Client: The target is guinea pig prolactin: MNAKARGSLLMVLLMSSLLLWKNVASLSHCTAKLAHQTTLPRLLEHATILSDSIHVLTSELCHDFTTLYSQDTDIFSVLRKRCHTASITTPSDKEEILKMKEKDLIILVIYLMRSWDDPLSHLMAQAVHLPEVPLNFMEKSQSIQEKIQQLLEGLKTMARQLGLQVTDYVDYAVWTELAPLNSDKGKDFTDAFHHLCHCLLRDTYKVDSFLKVLKAYVSHDRHK

The starting minibinder is: MTLSEVLDMSDEEFAAYLRANPEDAAAFRETLPPEEQVGDDPGDPEFIEAALRRRERLRERRR

In silico complex, binder last:
Amino acid sequence: MNAKARGSLLMVLLMSSLLLWKNVASLSHCTAKLAHQTTLPRLLEHATILSDSIHVLTSELCHDFTTLYSQDTDIFSVLRKRCHTASITTPSDKEEILKMKEKDLIILVIYLMRSWDDPLSHLMAQAVHLPEVPLNFMEKSQSIQEKIQQLLEGLKTMARQLGLQVTDYVDYAVWTELAPLNSDKGKDFTDAFHHLCHCLLRDTYKVDSFLKVLKAYVSHDRHK
Amino acid sequence: MTLSEVLDMSDEEFAAYLRANPEDAAAFRETLPPEEQVGDDPGDPEFIEAALRRRERLRERRR
Repeated sequence: MNAKARGSLLMVLLMSSLLLWKNVASLSHCTAKLAHQTTLPRLLEHATILSDSIHVLTSELCHDFTTLYSQDTDIFSVLRKRCHTASITTPSDKEEILKMKEKDLIILVIYLMRSWDDPLSHLMAQAVHLPEVPLNFMEKSQSIQEKIQQLLEGLKTMARQLGLQVTDYVDYAVWTELAPLNSDKGKDFTDAFHHLCHCLLRDTYKVDSFLKVLKAYVSHDRHK
Repeated sequence: MTLSEVLDMSDEEFAAYLRANPEDAAAFRETLPPEEQVGDDPGDPEFIEAALRRRERLRERRR
């Protein structure tokens, strides 16, 4: 399906592609080469590998949870419930994504991903209280958290190279839905997990899509 | 409606459900990637087609 002009996604990793640095003899030389090669397209190559992995892992996590706990739940009542990130205005289609300045889209993605630091940490801390934990749930959740932090580091590097100040990308949506997730009662507790997982899936899907559209635009249609 | 019921519906039944339930359709639209969030109206053929593709991806993940 999406095998078109984006097929080199995995092959152009700044940190994993030693071919870009074949002639580098020392750490100081590598550092200088990385500094000179930290262009937006190269950073986006790495970022989209992370965003794709984050989305896939989140999709698996949510599917596993739904399978164990939410088989008889009205799925649309879950989908209609407002996410804490709903206050963040996002482009509603590809045309709107392409109209956004690179700076603004990167700020938006940082905003979305920073909004998950608190609720994801809390979700993992409370998972021990689930009656049954899906297979590999903690491993997947920790991997998602680690990859989000790596993605944030890459996005902040892009922001700095575009001339943004730290104050331009410190915003996040405050998560205030602690009470149901701290509940000791089965259904309210598992419903809170389900809702939070769905919201994370929605936001990670958006981030992956935004970054992939930006990468395609910058790496193919734009001169560096 | 449960996830299993959504996945087991025929294409025609699911499309009819979305047309008849605009709030559910809007919520389902939000599960699509942004580039597939087409159409402003649950009756838009572009939206219905995207929704059916999303459901098929969900079916493929079901064990």

Consultant: Every structure and binding outcome here is a computer prediction, not a measurement.

Client: In the first step, are the binder mutations R29->E and E35->Q bad news for binding?

Consultant: Yes, predicted binding suffers. Loop residue E35 lies against the target's K94 and hydrogen-bonds to its S209. Q35 stays beside K94 but loses that bond, along with a charge that may suit the lysine. In helix 3, position 29 stops grazing target S92, and a new salt bridge from binder E30 to target R202 apparently cannot compensate.

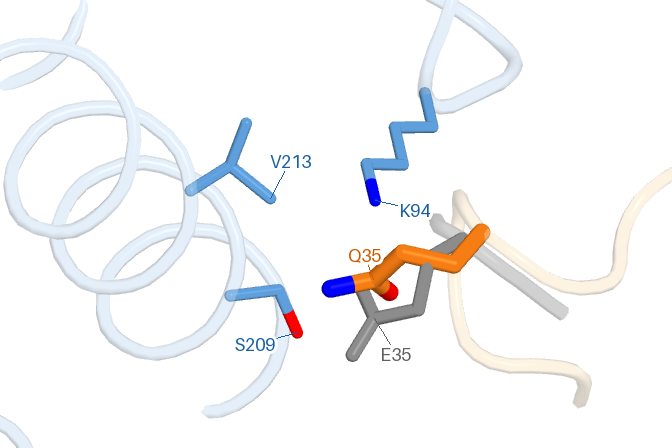
E35->Q near K94, S209 and V213, with the old side chain gray, the new one orange and target residues blue. Only one of the repeated predictions is pictured each time, with dashes for its possible hydrogen bonds; the text follows the consensus of the predictions, so the two can differ.

Client: Is V6->I with E56->R better, worse or the same?

Consultant: Far worse, with no reliable bound structure predicted. V6, in helix 1, touches the target's F76, while E56, in helix 4, has no stable partner. Isoleucine might crowd F76, or the charge reversal might disturb the binder itself.

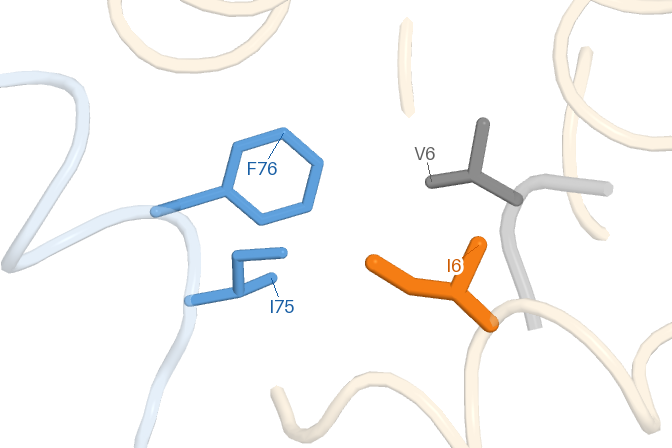
V6->I beside target I75 and F76.

Client: With only V6->A and A20->R changed, would binding stay the same?

Consultant: No, it is predicted to decrease. Alanine no longer reaches target F76, and position 20, in helix 2, engages nothing either way. Binder L3 and F14 pick up target T66 and F76 respectively, but perhaps cannot replace the valine's hydrophobic contact.

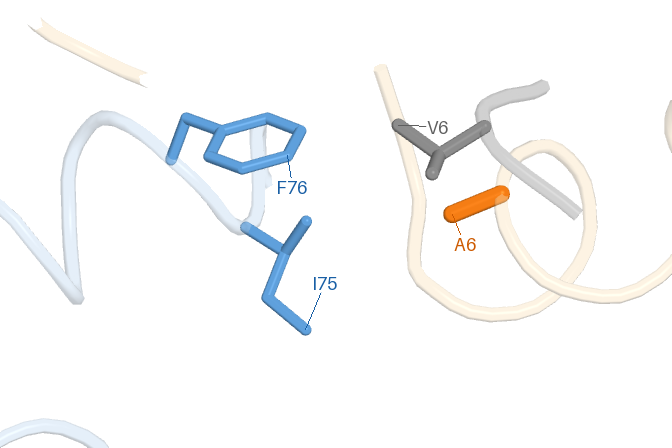
V6->A beside target I75 and F76.

Client: Would F28->I with R62->K bind more weakly or more strongly?

Consultant: Much more weakly, most likely, as the prediction finds no convincing placement. F28, in helix 3, meets target F76, an aromatic pairing that isoleucine cannot reproduce. That seems a likelier cause than the conservative swap at tail residue R62, which only skims target H63.

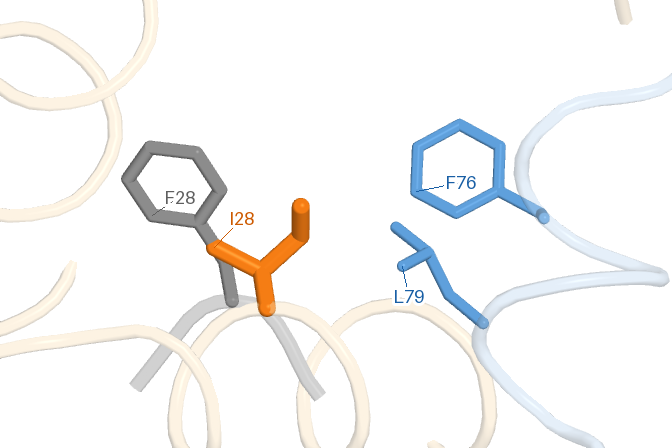
F28->I near target F76 and L79.

Client: What do D24->M and P33->I do to affinity?

Consultant: They lower predicted affinity sharply and leave the binding arrangement uncertain. D24, in helix 3, touches target F76 and forms a salt bridge with R80, which methionine cannot do. P33 rests against target Y205, and its ring probably stiffens the binder's loop. Either loss could matter.

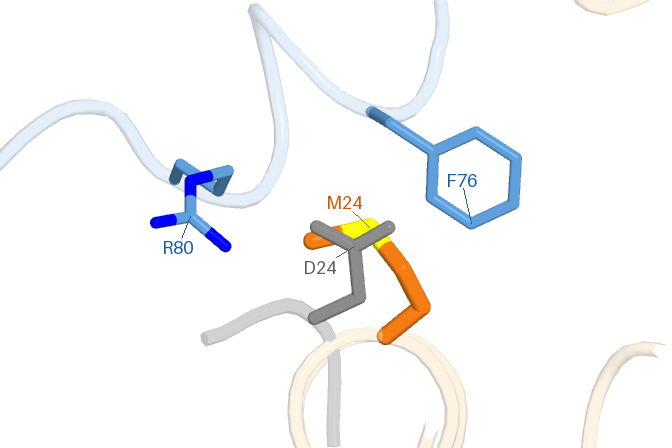
D24->M near target F76 and R80.

Client: Are A27->Q and P33->M bad news?

Consultant: Yes, predicted binding suffers badly, with no dependable model of the complex. A27, in helix 3, nestles against target L79 and R80, where glutamine may not fit. The proline beside target Y205 also goes, so the blame cannot be assigned.

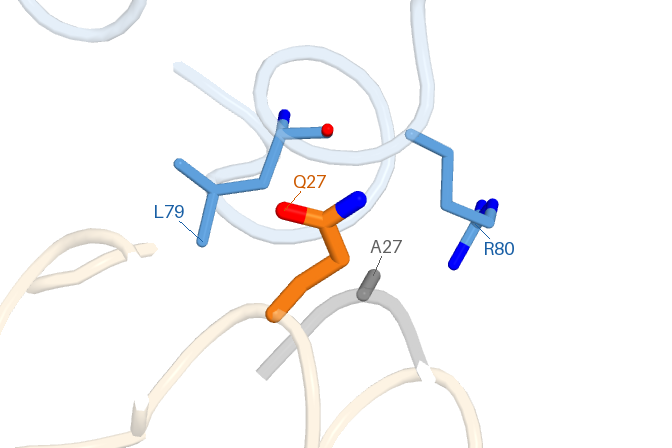
A27->Q facing target L79 and R80.

Client: How does Y17->H with Q37->R compare?

Consultant: It is predicted to be far better and becomes the reference. In helix 2, H17 touches target F76 just as tyrosine does. In the loop, R37 keeps glutamine's light contact with target S92 and D93 and also brushes K206. A positive charge near D93 may help, though such faint contacts hardly explain so large a gain.

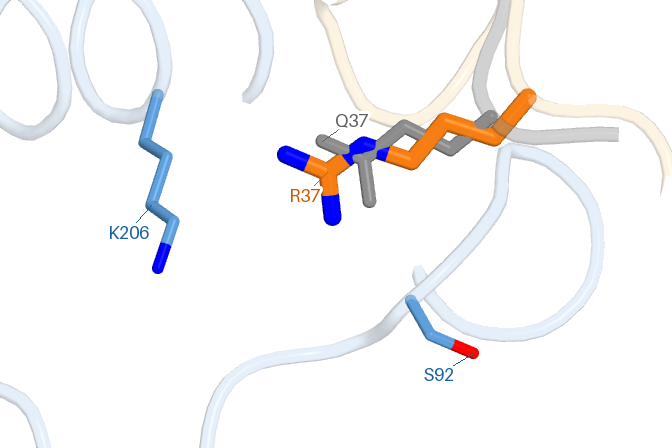
Q37->R near target S92 and K206.

Client: If H17->Y and A20->R were the only differences from this reference, would binding hold?

Consultant: No, it is expected to fall. Either ring at 17 meets target F76, and R20 finds no partner, but binder L3 loses contact with target I75. A20->R now features in two losing variants, which is suggestive, although it is never tested alone.

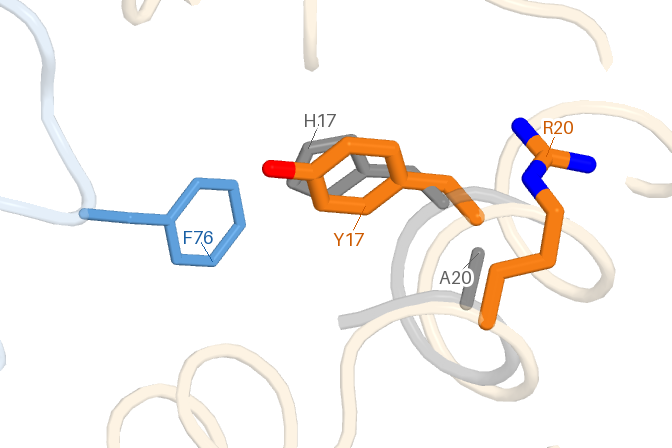
H17->Y and A20->R, with target F76.

Client: Would H17->Y with V38->L bind more weakly or more strongly?

Consultant: Probably neither: the prediction is roughly equal, so the reference stays. Target F76 keeps its ring partner and loop position 38 stays unengaged, although binder P34 loses a backbone hydrogen bond to target K94. Tyrosine seems acceptable at 17, which points to R37 for the earlier gain without proving it.

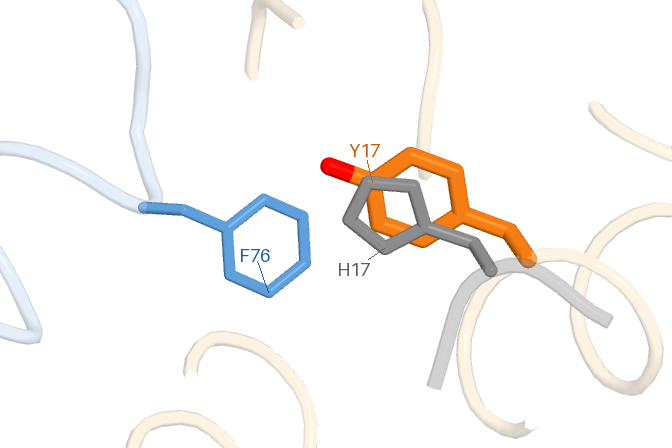
H17->Y beside target F76.

Client: Tell me what T2->Q and R37->T do to affinity.

Consultant: They greatly lower it in the prediction. Near the binder's N-terminus, Q2 adds a hydrogen bond to the backbone of target Q71 but gives up D72. The short, neutral T37 only grazes target D93, while binder P34 loses D93 and I97. This fits a role for arginine in seating the loop, though Q2 may share the blame.

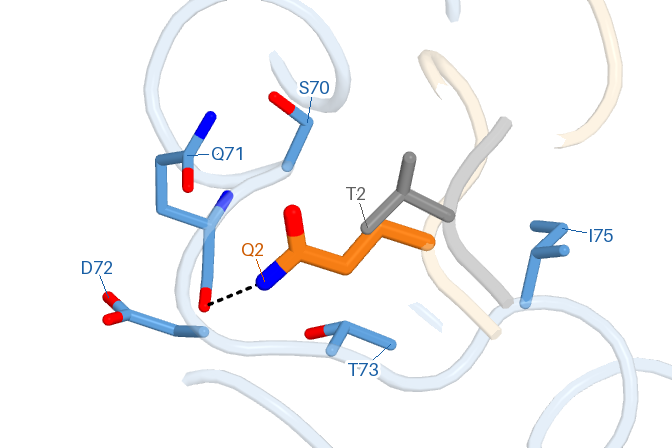
T2->Q beside target S70, Q71, D72, T73 and I75.

Client: Is E35->G with R54->Q bad news?

Consultant: Yes, predicted binding drops steeply. Glycine has no side chain to lie against target K94 or hydrogen-bond to S209, and merely skims S92 and D93. Binder P34 also loses target D93. R54, in helix 4, gives up only a faint contact with target Y205, so I suspect the glycine more.

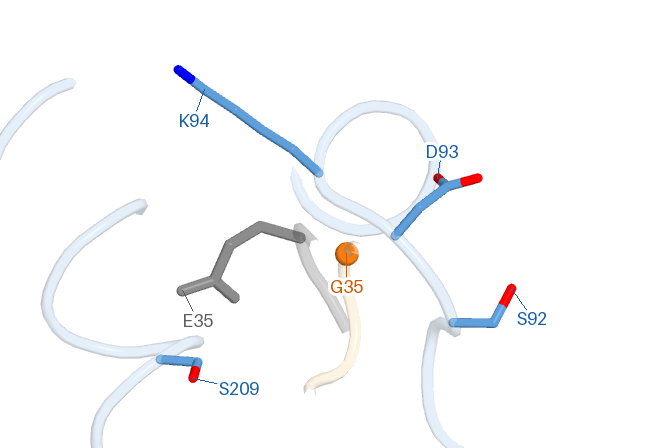
E35->G among target S92, D93, K94 and S209.

Client: Is E35->D with A51->Q better, worse or the same?

Consultant: Better by prediction, and it becomes the reference. D35 keeps the charge, the target K94 contact and the S209 hydrogen bond. It adds contact with V213 and a bond from its own backbone to S209, although binder P34 loses target D93 and I97. Position 51, in helix 4, has no stable target contact either way, so the shorter acid plausibly helps by drawing the loop closer.

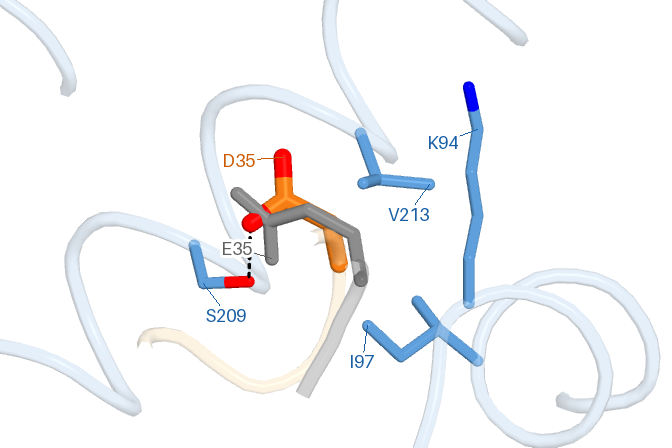
E35->D among target K94, I97, S209 and V213.

Client: With A27->D and D35->L, would binding remain the same?

Consultant: No, predicted binding falls a long way, and the binder sits differently. D27 loses target L79 and R80, perhaps because a carboxylate is uncomfortable against leucine. L35 still touches target K94 and S209, but the hydrogen bonds and V213 contact vanish, suggesting that bulk cannot replace polarity here.

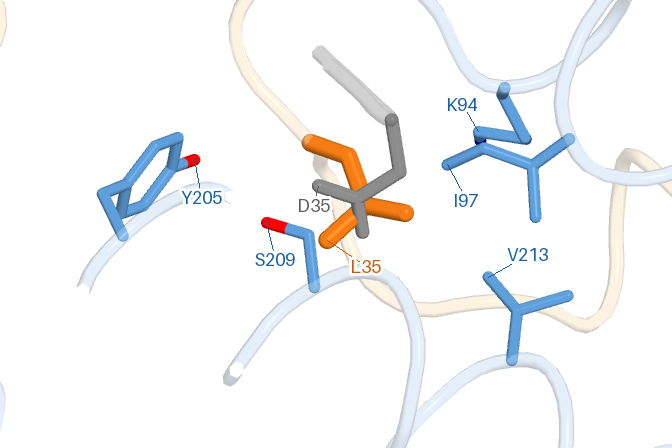
D35->L among target K94, I97, Y205, S209 and V213.

Client: Would A27->G with E30->Q be weaker or stronger?

Consultant: Weaker, according to the prediction. Without the methyl group, G27 loses target R80 and only brushes L79, and glycine may also loosen helix 3. In that helix, Q30 settles against target R202, which E30 only grazes, while binder R37 loses a hydrogen bond to the backbone of target S92.

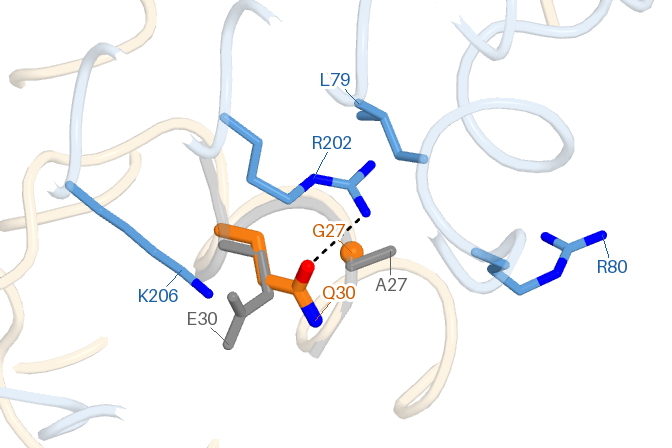
A27->G and E30->Q near target L79, R80, R202 and K206.

Client: What do T31->F and P33->G do?

Consultant: They cut predicted affinity heavily. F31, in helix 3, keeps target L79 and reaches H198 and L201, and binder E30, L32 and P34 gain contacts too. But G33 only skims target Y205 and K206, binder P34 and D35 lose their respective backbone bonds to target K94 and S209, and D35 leaves K94. A more flexible loop may cost more than the added contacts repay.

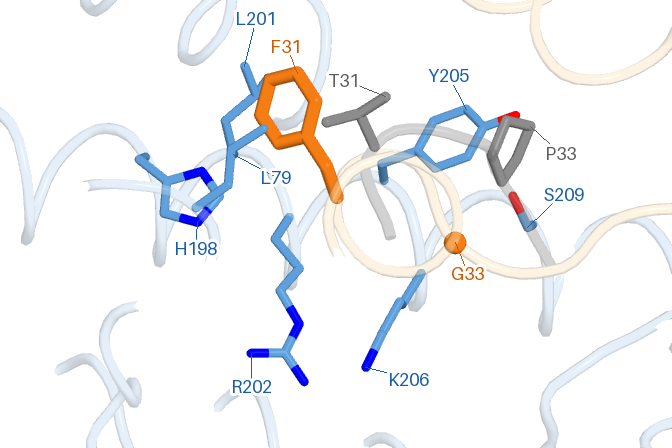
T31->F and P33->G near target L79, H198, L201, R202, Y205, K206 and S209.

Client: Are D24->T and R57->Q bad news?

Consultant: Yes, predicted binding suffers greatly. T24 still touches target F76 but loses the salt bridge to R80. In helix 4, Q57 gives up a slight contact with target Y205, and binder P34 slips off target S209. As with methionine at 24, the missing charge is my main suspect.

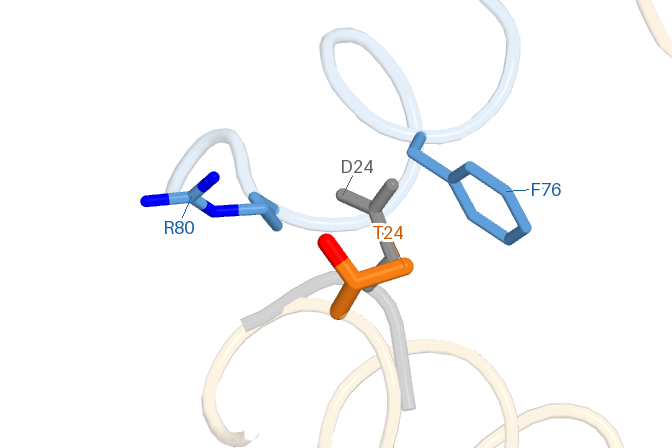
D24->T near target F76 and R80.

Client: How does M1->L with P33->V compare with the reference?

Consultant: Far worse, by prediction. At the binder's N-terminus, L1 keeps its backbone hydrogen bonds to target D74 and I75 but loses F76. V33 touches target Y205 and S209, yet binder P34 shifts from target K206 and S209 toward P91, S92 and D93, and binder D35 loses its backbone bond to S209. Proline may be what holds this loop in register.

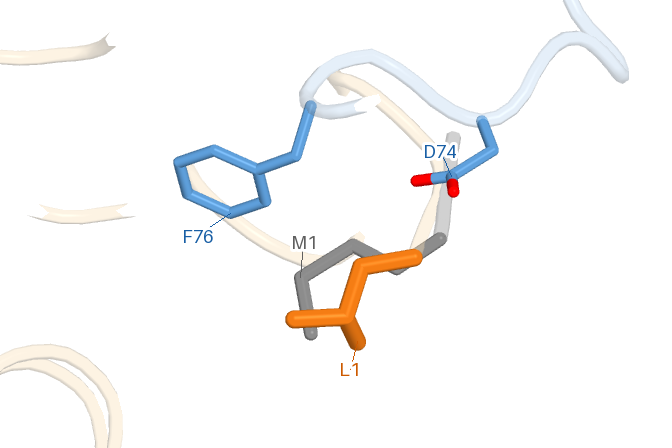
M1->L near target D74 and F76.

Client: Which design comes out best overall?

Consultant: The one carrying Y17->H, Q37->R, E35->D and A51->Q, with a confidently modelled interface and predicted binding far better than the start: MTLSEVLDMSDEEFAAHLRANPEDAAAFRETLPPDERVGDDPGDPEFIEAQLRRRERLRERRR

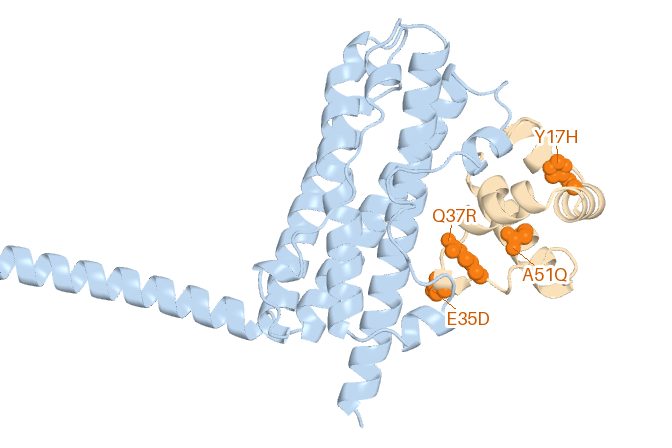
The final complex, with the target pale blue, the binder pale orange and the side chains that differ from the start as orange spheres.

Client: So what does this target want from a binder?

Consultant: Mutations come in pairs, so single-position lessons are inferences, but the predictions favor covering two patches. At the first, target F76 is surrounded by binder M1, V6, F28 and a ring at 17, either histidine or tyrosine. Beside these, they favor aspartate at 24 for target R80 and a small alanine at 27 against L79 and R80.

At the second, they favor a firm binder loop: P33 against target Y205, P34 against K206, S209 and F210, an acid at 35, preferably aspartate, for K94 and S209, and arginine at 37 reaching the backbone of S92.

They disfavor removing either acid, replacing P33, shortening R37, resizing positions 6 or 27, or losing the ring at 28. Extra contacts do not appear to pay when the loop's hydrogen bonds are lost.